Mutating a minibinder against a head decoration protein

The target was a head decoration protein from Negativicoccus succinicivorans, possibly a single domain of it.

Target sequence: MNLVNKNVGSAAWETLLAGNFPVKTRTITLKKPDKEILFGSAIGLATADKKGALVSKAASDGTEKVYGILLHDVAVADADVPAVVAVTGEFVQDHIIFADGTKADDVRLQAEDRNIYLRKLVNVDKGEK

Starting minibinder, 63 residues: SEEQRERIIALIERMRFIIPWMEYALQEAGEDEEEQRIIIEIYLSNLEKTLEKLEEEIEEEEQ

Computed backbone of the complex, before any changes:
Amino acid sequence: MNLVNKNVGSAAWETLLAGNFPVKTRTITLKKPDKEILFGSAIGLATADKKGALVSKAASDGTEKVYGILLHDVAVADADVPAVVAVTGEFVQDHIIFADGTKADDVRLQAEDRNIYLRKLVNVDKGEK
Amino acid sequence: SEEQRERIIALIERMRFIIPWMEYALQEAGEDEEEQRIIIEIYLSNLEKTLEKLEEEIEEEEQ
């Protein structure tokens, strides 16, 4: 059977990367997840304890800034859990997940200071040549 | 149903990429045995959860 992938929700595992910038990974501690956090989620580190949470522009504890991109799913848990994040790389911005109301443009320049590049897929409809 | 088929295909694709991403993270951990254990446990848990979701889809179809 040809397993041609015609999905609407899982393409991120195959197509997260938008380019060849080296990906470096780190294992971090994620704050107790009270809901599922998916592959491709932007993770910030709280300044006080260096624990990760989904990036939200509304935060003021340090998790308003991108530290890394989550490289697996995280299930709901009763305690803090380890997580693997990419701390550098080029990523397709449409596959990156933020907390409600947060978009790639809110964090783009900050992320670039850490060598995390959020790319739009190339569109040749206009401006080419 | 077509929606169920799409969910199953998505779960199969996820399984195809769990191992490659685990291998990448293990390469980055180098010889740190404790970090290697943690990474393996994370990705095996992801694989187990994906299999559980596939089992749920199969059970739904049988009903």
């Amino acid at each position: 059977m040809n397993l041609v992938n015609k999905n609407v929700g899982s393409a991120a595992w195959e197509t997260l990367l938008a380019g060849n910038f080296p990906v470096k990974t780190r294992t971090i501690t994620l704050k107790k997840p009270d809901k599922e956090i998916l592959f491709g989620s932007a993770i910030g580190l709280a300044t006080a304890d260096k624990k990760g949470a989904l990036v939200s522009k509304a935060a003021s504890d340090g998790t308003e800034k991108v530290y890394g991109i989550l490289l697996h799913d995280v299930a709901v848990a009763d305690a803090d859990v380890p997580a693997v994040v990419a701390v550098t790389g080029e990523f397709v911005q449409d596959h990156i997940i933020f907390a409600d109301g947060t978009k790639a443009d809110d964090v783009r320049l900050q992320a670039e200071d850490r060598n995390i590049y959020l790319r739009k897929l190339v569109n040749v409809d206009k401006g080419e040549k | 149903s077509e929606e169920q088929r799409e969910r199953i295909i998505a779960l199969i694709e996820r399984m195809r990429f769990i191992i490659p991403w685990m291998e990448y993270a293990l390469q980055e951990a180098g010889e740190d045995e404790e970090e290697q254990r943690i990474i393996i446990e994370i990705y095996l848990s992801n694989l187990e959860k994906t299999l559980e979701k596939l089992e749920e889809e199969i059970e739904e179809e049988e009903q």

The target site combined nonpolar side chains, including Trp13, Val23, Phe39, Leu71 and Pro82, with polar ones such as Lys24, Thr25, Thr27 and Asp73. The binder met it with two helices. Everything said here about binding, structures and outcomes alike, came from computational prediction rather than measurement. Each variant was made from, and compared with, the best design so far, called the reference.

The first variant combined F17E, I18T, E35D and K49M, and was predicted to bind far more weakly than the starting design. Binder Phe17 and Ile18 had both rested on target Trp13. In the shifted pose, Glu17 lay against target Ala12 and Thr18 only grazed target Leu71 and His72. Binder Asp35 kept the hydrogen bond to target Thr27, and Met49 met target Ala75. Disturbed packing around the target tryptophan may explain the loss.

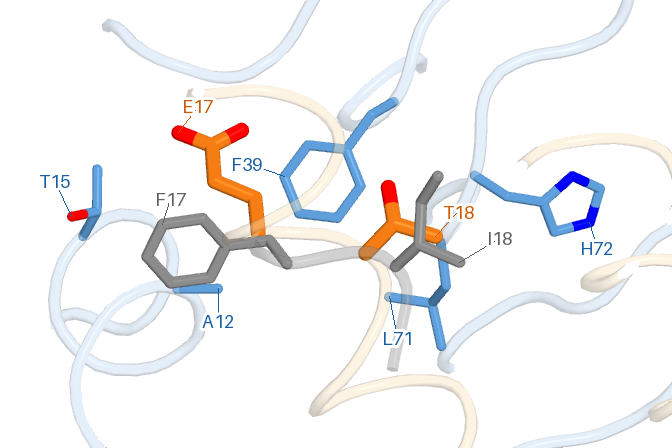
F17E and I18T overlaid near target Ala12, Leu71 and His72, with old side chains gray, new ones orange and target residues blue. These views use one predicted model apiece and draw its polar contacts as dashes; some don't hold up in repeat predictions, and the text doesn't count them.

Y24L yielded a binder expected to grip the target more firmly, and it became the reference. Binder Leu24 kept the tyrosine's packing against target Val23 and Thr25 but gave up its hydrogen bond to the Val23 backbone. A salt bridge from binder Lys53 to target Glu36 also disappeared. These losses do not explain the gain, though the smaller leucine may have fitted more comfortably.

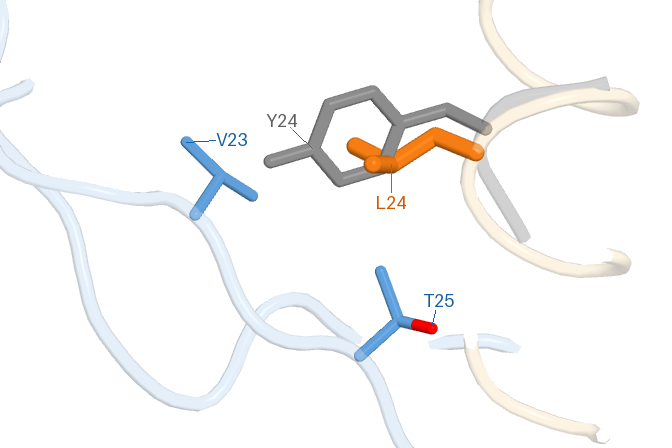
Y24L beside target Val23 and Thr25.

R7Q with I39M greatly hurt predicted binding. Binder Arg7 had leaned on target Val8, and Ile39 had only brushed target Thr27 and Val84. The variant could not be placed reliably, and such modest contacts leave the reason unclear.

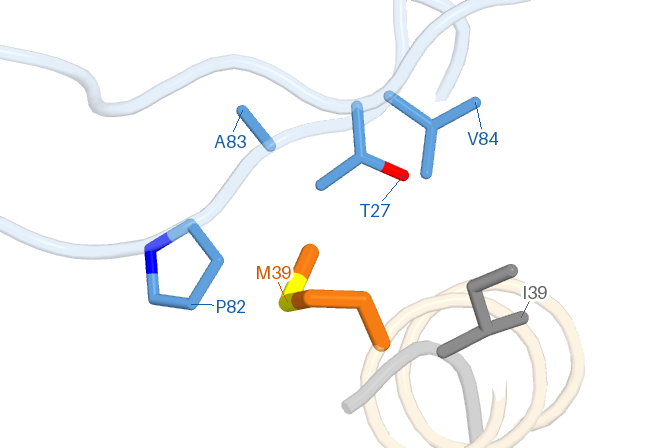
I39M near target Thr27, Pro82 and Val84.

F17L was predicted to leave binding about unchanged and was not kept. Binder Leu17 rested on target Trp13 as the phenylalanine had, but no longer reached target Glu14, and binder Trp21 lost its hydrogen bond to the backbone of target Trp13. A smaller nonpolar side chain apparently covered the target tryptophan well enough.

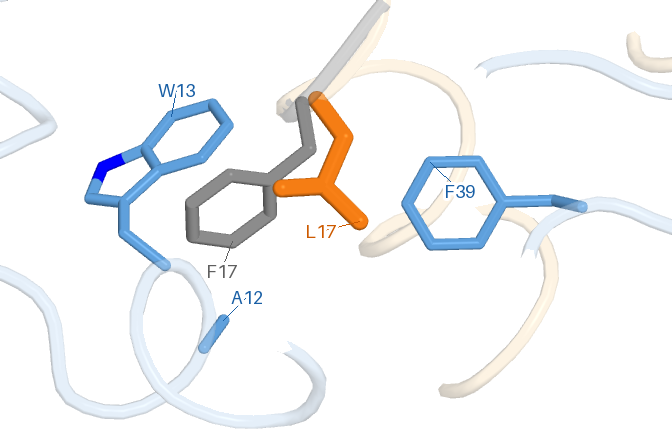
F17L overlaid near target Ala12, Trp13 and Phe39.

For A10R with L11K, the computed verdict was a large loss. Binder Leu11 had packed against target Val8, with Ala10 just reaching it. Neither replacement held a stable contact, and the binder adopted a different pose. Long, positively charged side chains plausibly suited this nonpolar spot poorly.

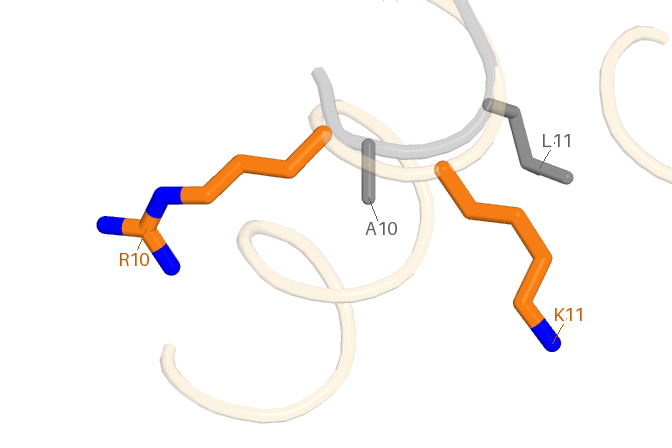
A10R and L11K overlaid, with no target residue near enough to draw.

Applied to the reference, R14H, I38W, I39S and N46H strongly disfavored modelled binding. Binder Arg14 had touched target Trp13 and formed a salt bridge with target Asp73, whose backbone was hydrogen-bonded to binder Asn46. Binder Ile38 had rested on target Pro82. No trustworthy pose emerged, so the new contacts were unknown, and no single mutation could be blamed.

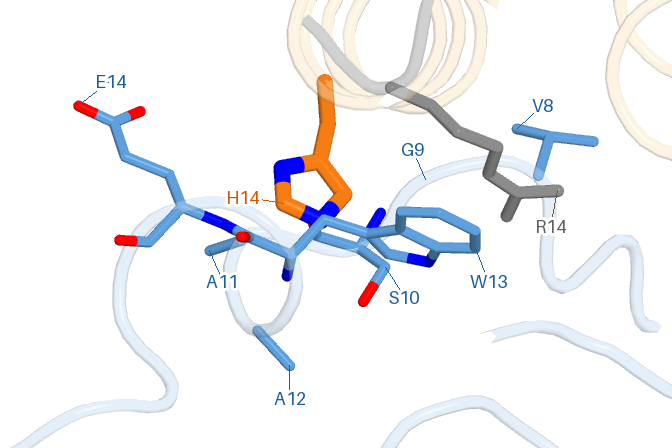
R14H laid onto the reference's pose, near target Ser10, Trp13 and Glu14.

Against the reference, R14Q with E28D was predicted to give a better binder, and both were carried forward. Binder Gln14 stayed on target Trp13 but lost the salt bridge to Asp73. Binder Asp28 preserved the glutamate's packing and its salt bridge to target Lys24, while adding hydrogen bonds to the side chain and backbone of target Thr25. Aspartate is one carbon shorter and may have positioned its carboxylate better, although neither mutation was tested alone.

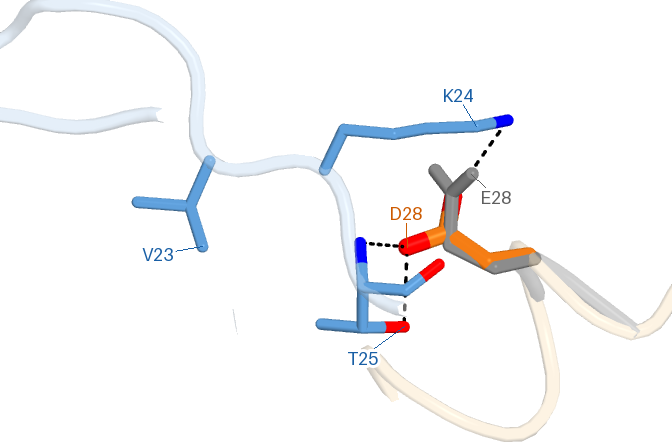
E28D beside target Val23, Lys24 and Thr25.

The variant carrying W21R, A25M, I42P and N46L was predicted to bind far more weakly, with no dependable pose. Binder Trp21 had nestled among target Leu16, Leu17, Phe39 and Leu71, an unpromising place for a charge. Binder Ile42 had covered target His72, Pro82 and Ala83, and proline tends to break helices. Methionine added bulk where binder Ala25 had met target Val84, and a leucine side chain could not hydrogen-bond to target Asp73. Any of these could have contributed.

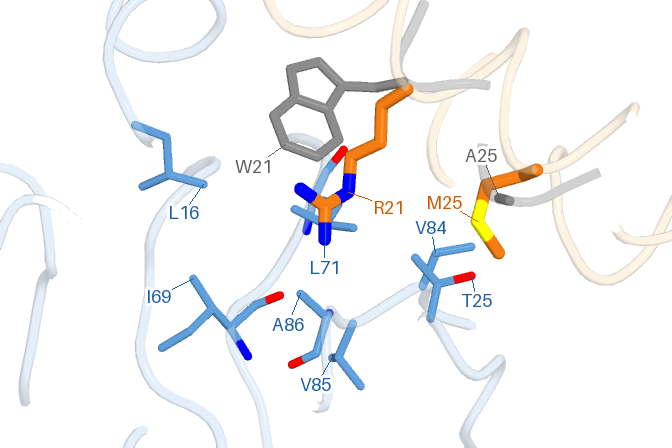
W21R and A25M overlaid near target Leu16, Leu71 and Val84.

Q14M, F17N, L24I and E35Q yielded a binder expected to hold the target less firmly. Binder Met14 lost contact with target Trp13, and Asn17 moved from target Trp13 and Glu14 to Ala12. Binder Ile24 left target Val23 and Thr25 for Trp13, while Gln35 kept the hydrogen bond to target Thr27. The rearranged packing along the first helix seemed the likelier cost.

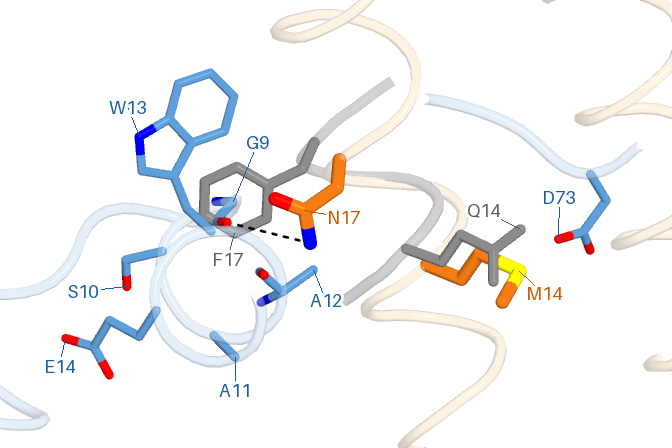
F17N and Q14M near target Ala12, Trp13 and Glu14.

I18A on its own hurt predicted binding. Binder Ala18 still touched target Trp13, but binder Tyr43 no longer did. In this reference, the smaller side chain may have left the tryptophan less snugly enclosed.

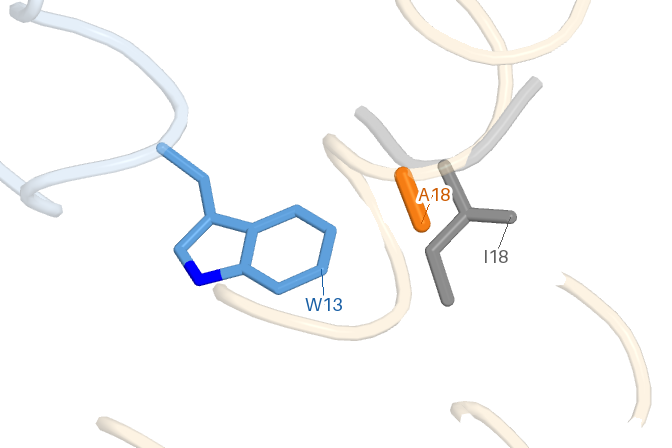
I18A beside target Trp13.

For Y43F with N46V, the modelled result was a large loss. Binder Phe43, lacking the hydroxyl, lost the hydrogen bond to the backbone of target Leu71 and the packing on target Trp13 and Leu71, lying against His72 and Val84. Binder Val46 touched target His72 in place of Trp13 and Asp73, with no bond to the Asp73 backbone. Together they suggested that polar links to this loop's backbone mattered.

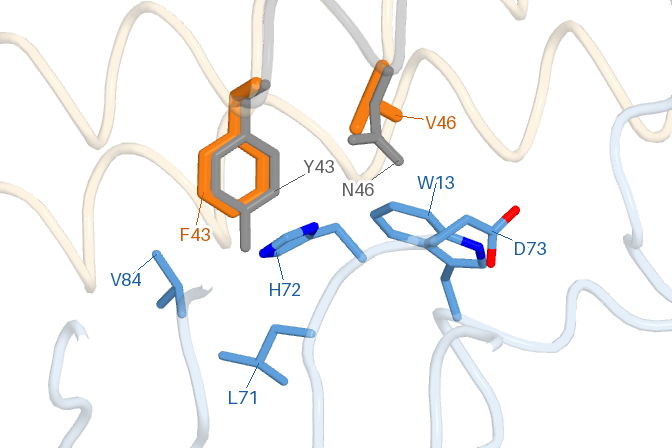
Y43F and N46V near target Trp13, Leu71, His72 and Asp73.

Introducing L24Y and I42Y strongly disfavored predicted binding and left the pose uncertain. The first mutation undid the earlier gain beside target Val23 and Thr25. The second put a large ring where isoleucine had fitted against target His72, Pro82 and Ala83, possibly crowding that surface.

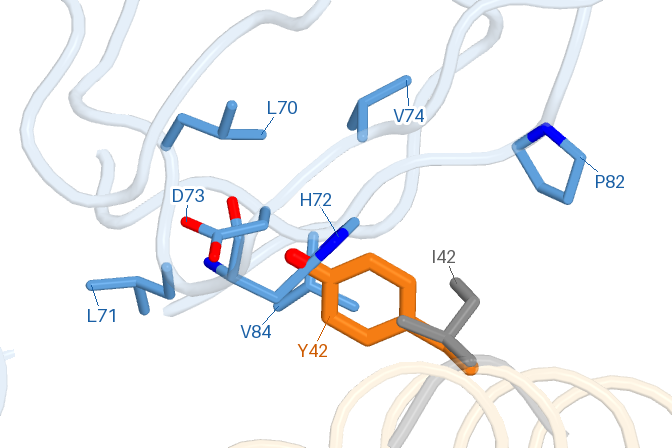
I42Y overlaid near target His72, Pro82 and Val84.

I18R with A25D was predicted to make a much poorer binder, again without a reliable pose. Binder Ile18 had contacted target Trp13, and Ala25 target Val84. Both mutations put charge at nonpolar contacts, where shedding water would probably be costly.

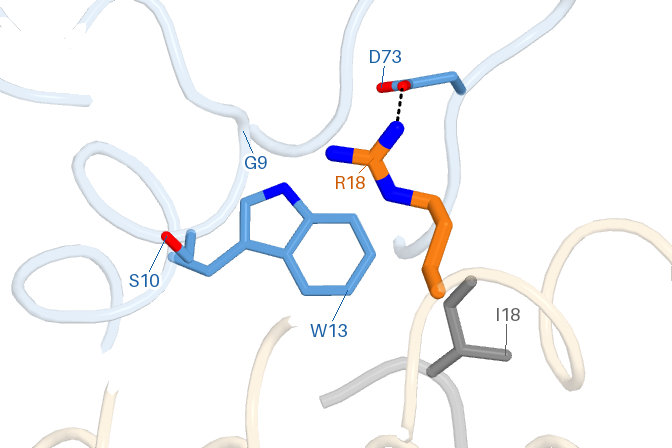
I18R near target Ser10, Trp13 and Asp73.

The variant with E2K and K49Y was predicted to bind about as strongly as the reference and was not kept. Binder position 2 stayed off the target. Binder Tyr49, unlike the lysine in this reference, packed against target Glu36, Asp73 and Ala75 and hydrogen-bonded to Glu36. The added contacts brought no evident benefit.

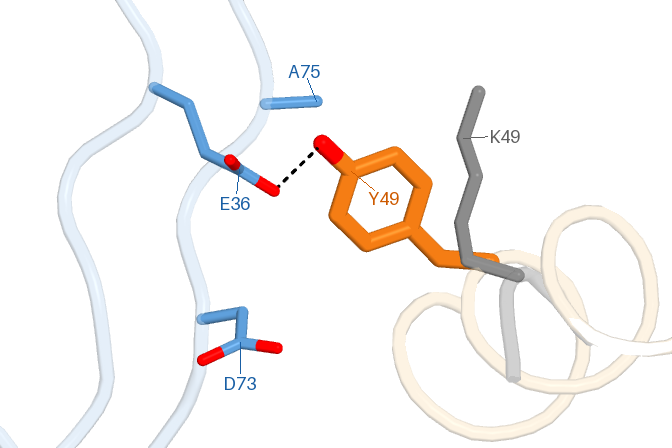
K49Y beside target Glu36, Asp73 and Ala75.

Q14W yielded a binder expected to grip far less firmly. Binder Gln14 had lain against target Trp13, whereas the variant had no credible placement. Since arginine and glutamine had both been accommodated here, the broad, rigid ring may have been the difficulty.

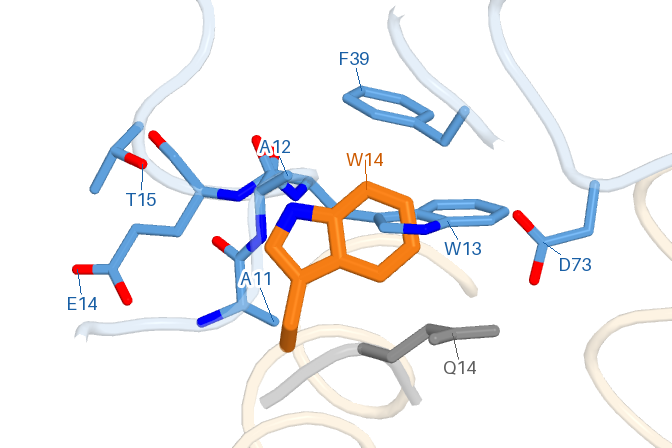
Q14W overlaid near target Trp13, Phe39 and Asp73.

Together, F17K, I18A, P20E and N46Q helped predicted binding, and all four entered the reference. Binder Gln46 retained asparagine's contacts and added a hydrogen bond to the side chain of target Asp73. Binder Lys17 and Ala18 both touched target Trp13, while Glu20, like the proline before it, made no lasting contact. Binder Trp21 traded target Leu16 for Val23 and lost its hydrogen bond to the Trp13 backbone. Glutamine's longer reach or the removal of a helical proline may have helped. Because I18A alone had been unfavorable, its companions apparently offset or removed its cost.

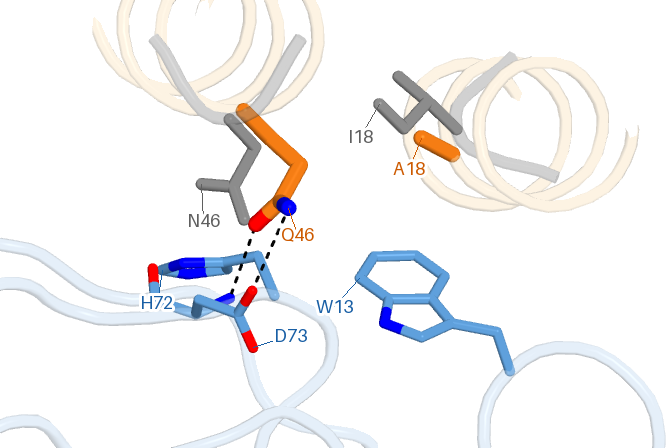
N46Q and I18A near target Trp13, His72 and Asp73.

For E6K, R7E, E13K and I38T, the computed verdict was roughly neutral, and the reference stood. Binder Lys6 remained off the target, and Glu7 only skimmed target Asn7. Binder Lys13 and Thr38 kept their predecessors' contacts with target Glu14 and Pro82, respectively, suggesting some tolerance at these positions.

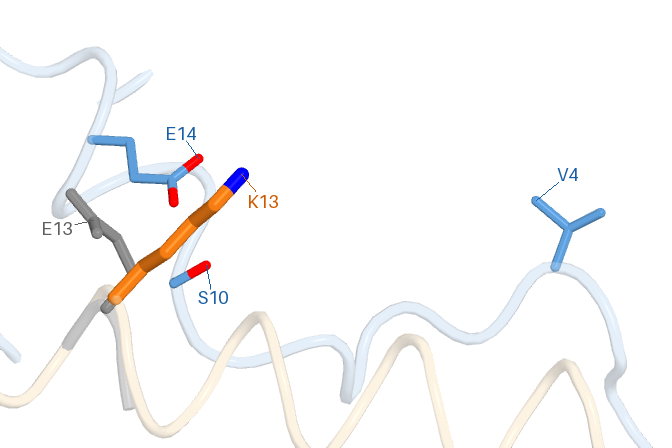
E13K near target Val4, Ser10 and Glu14.

The best design overall therefore carried R14Q, F17K, I18A, P20E, Y24L, E28D and N46Q. It was predicted to bind far better than the start, with a confidently modelled interface.

Final sequence: SEEQRERIIALIEQMRKAIEWMELALQDAGEDEEEQRIIIEIYLSQLEKTLEKLEEEIEEEEQ

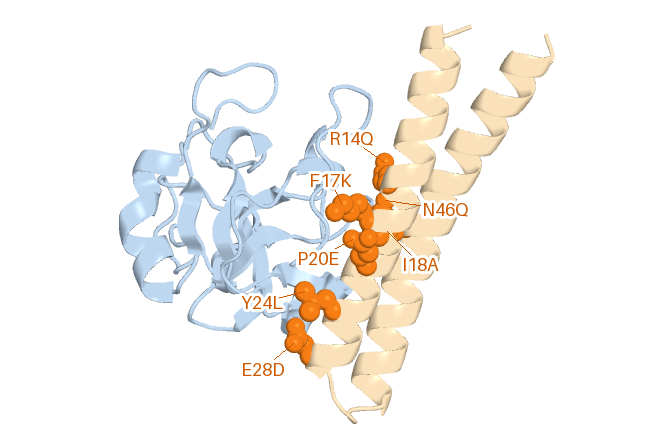
The final complex, with the target pale blue, the binder pale orange and side chains that differ from the start as orange spheres.

The predictions favored a nonpolar center, with binder Trp21 against target Trp13, Phe39 and Leu71, binder Leu24 on target Val23 and Thr25, and binder Ile42 on target His72, Pro82 and Ala83. Binder positions 14, 17 and 18 surrounded target Trp13. Position 14 suited a flexible side chain such as glutamine, 17 accepted phenylalanine, leucine or lysine, and 18 preferred isoleucine to alanine unless other mutations came with it.

Around that center, they favored polar side chains that reached the target's backbone: binder Asp28 at target Thr25, binder Tyr43 at target Leu71, and binder Gln46 at target Asp73. They argued against tryptophan at binder position 14 and, less certainly because the mutations came in groups, against charge at 10, 11, 18, 21 or 25, proline or tyrosine at 42, replacing Ile39, and removing the hydrogen-bonding groups at 43 and 46.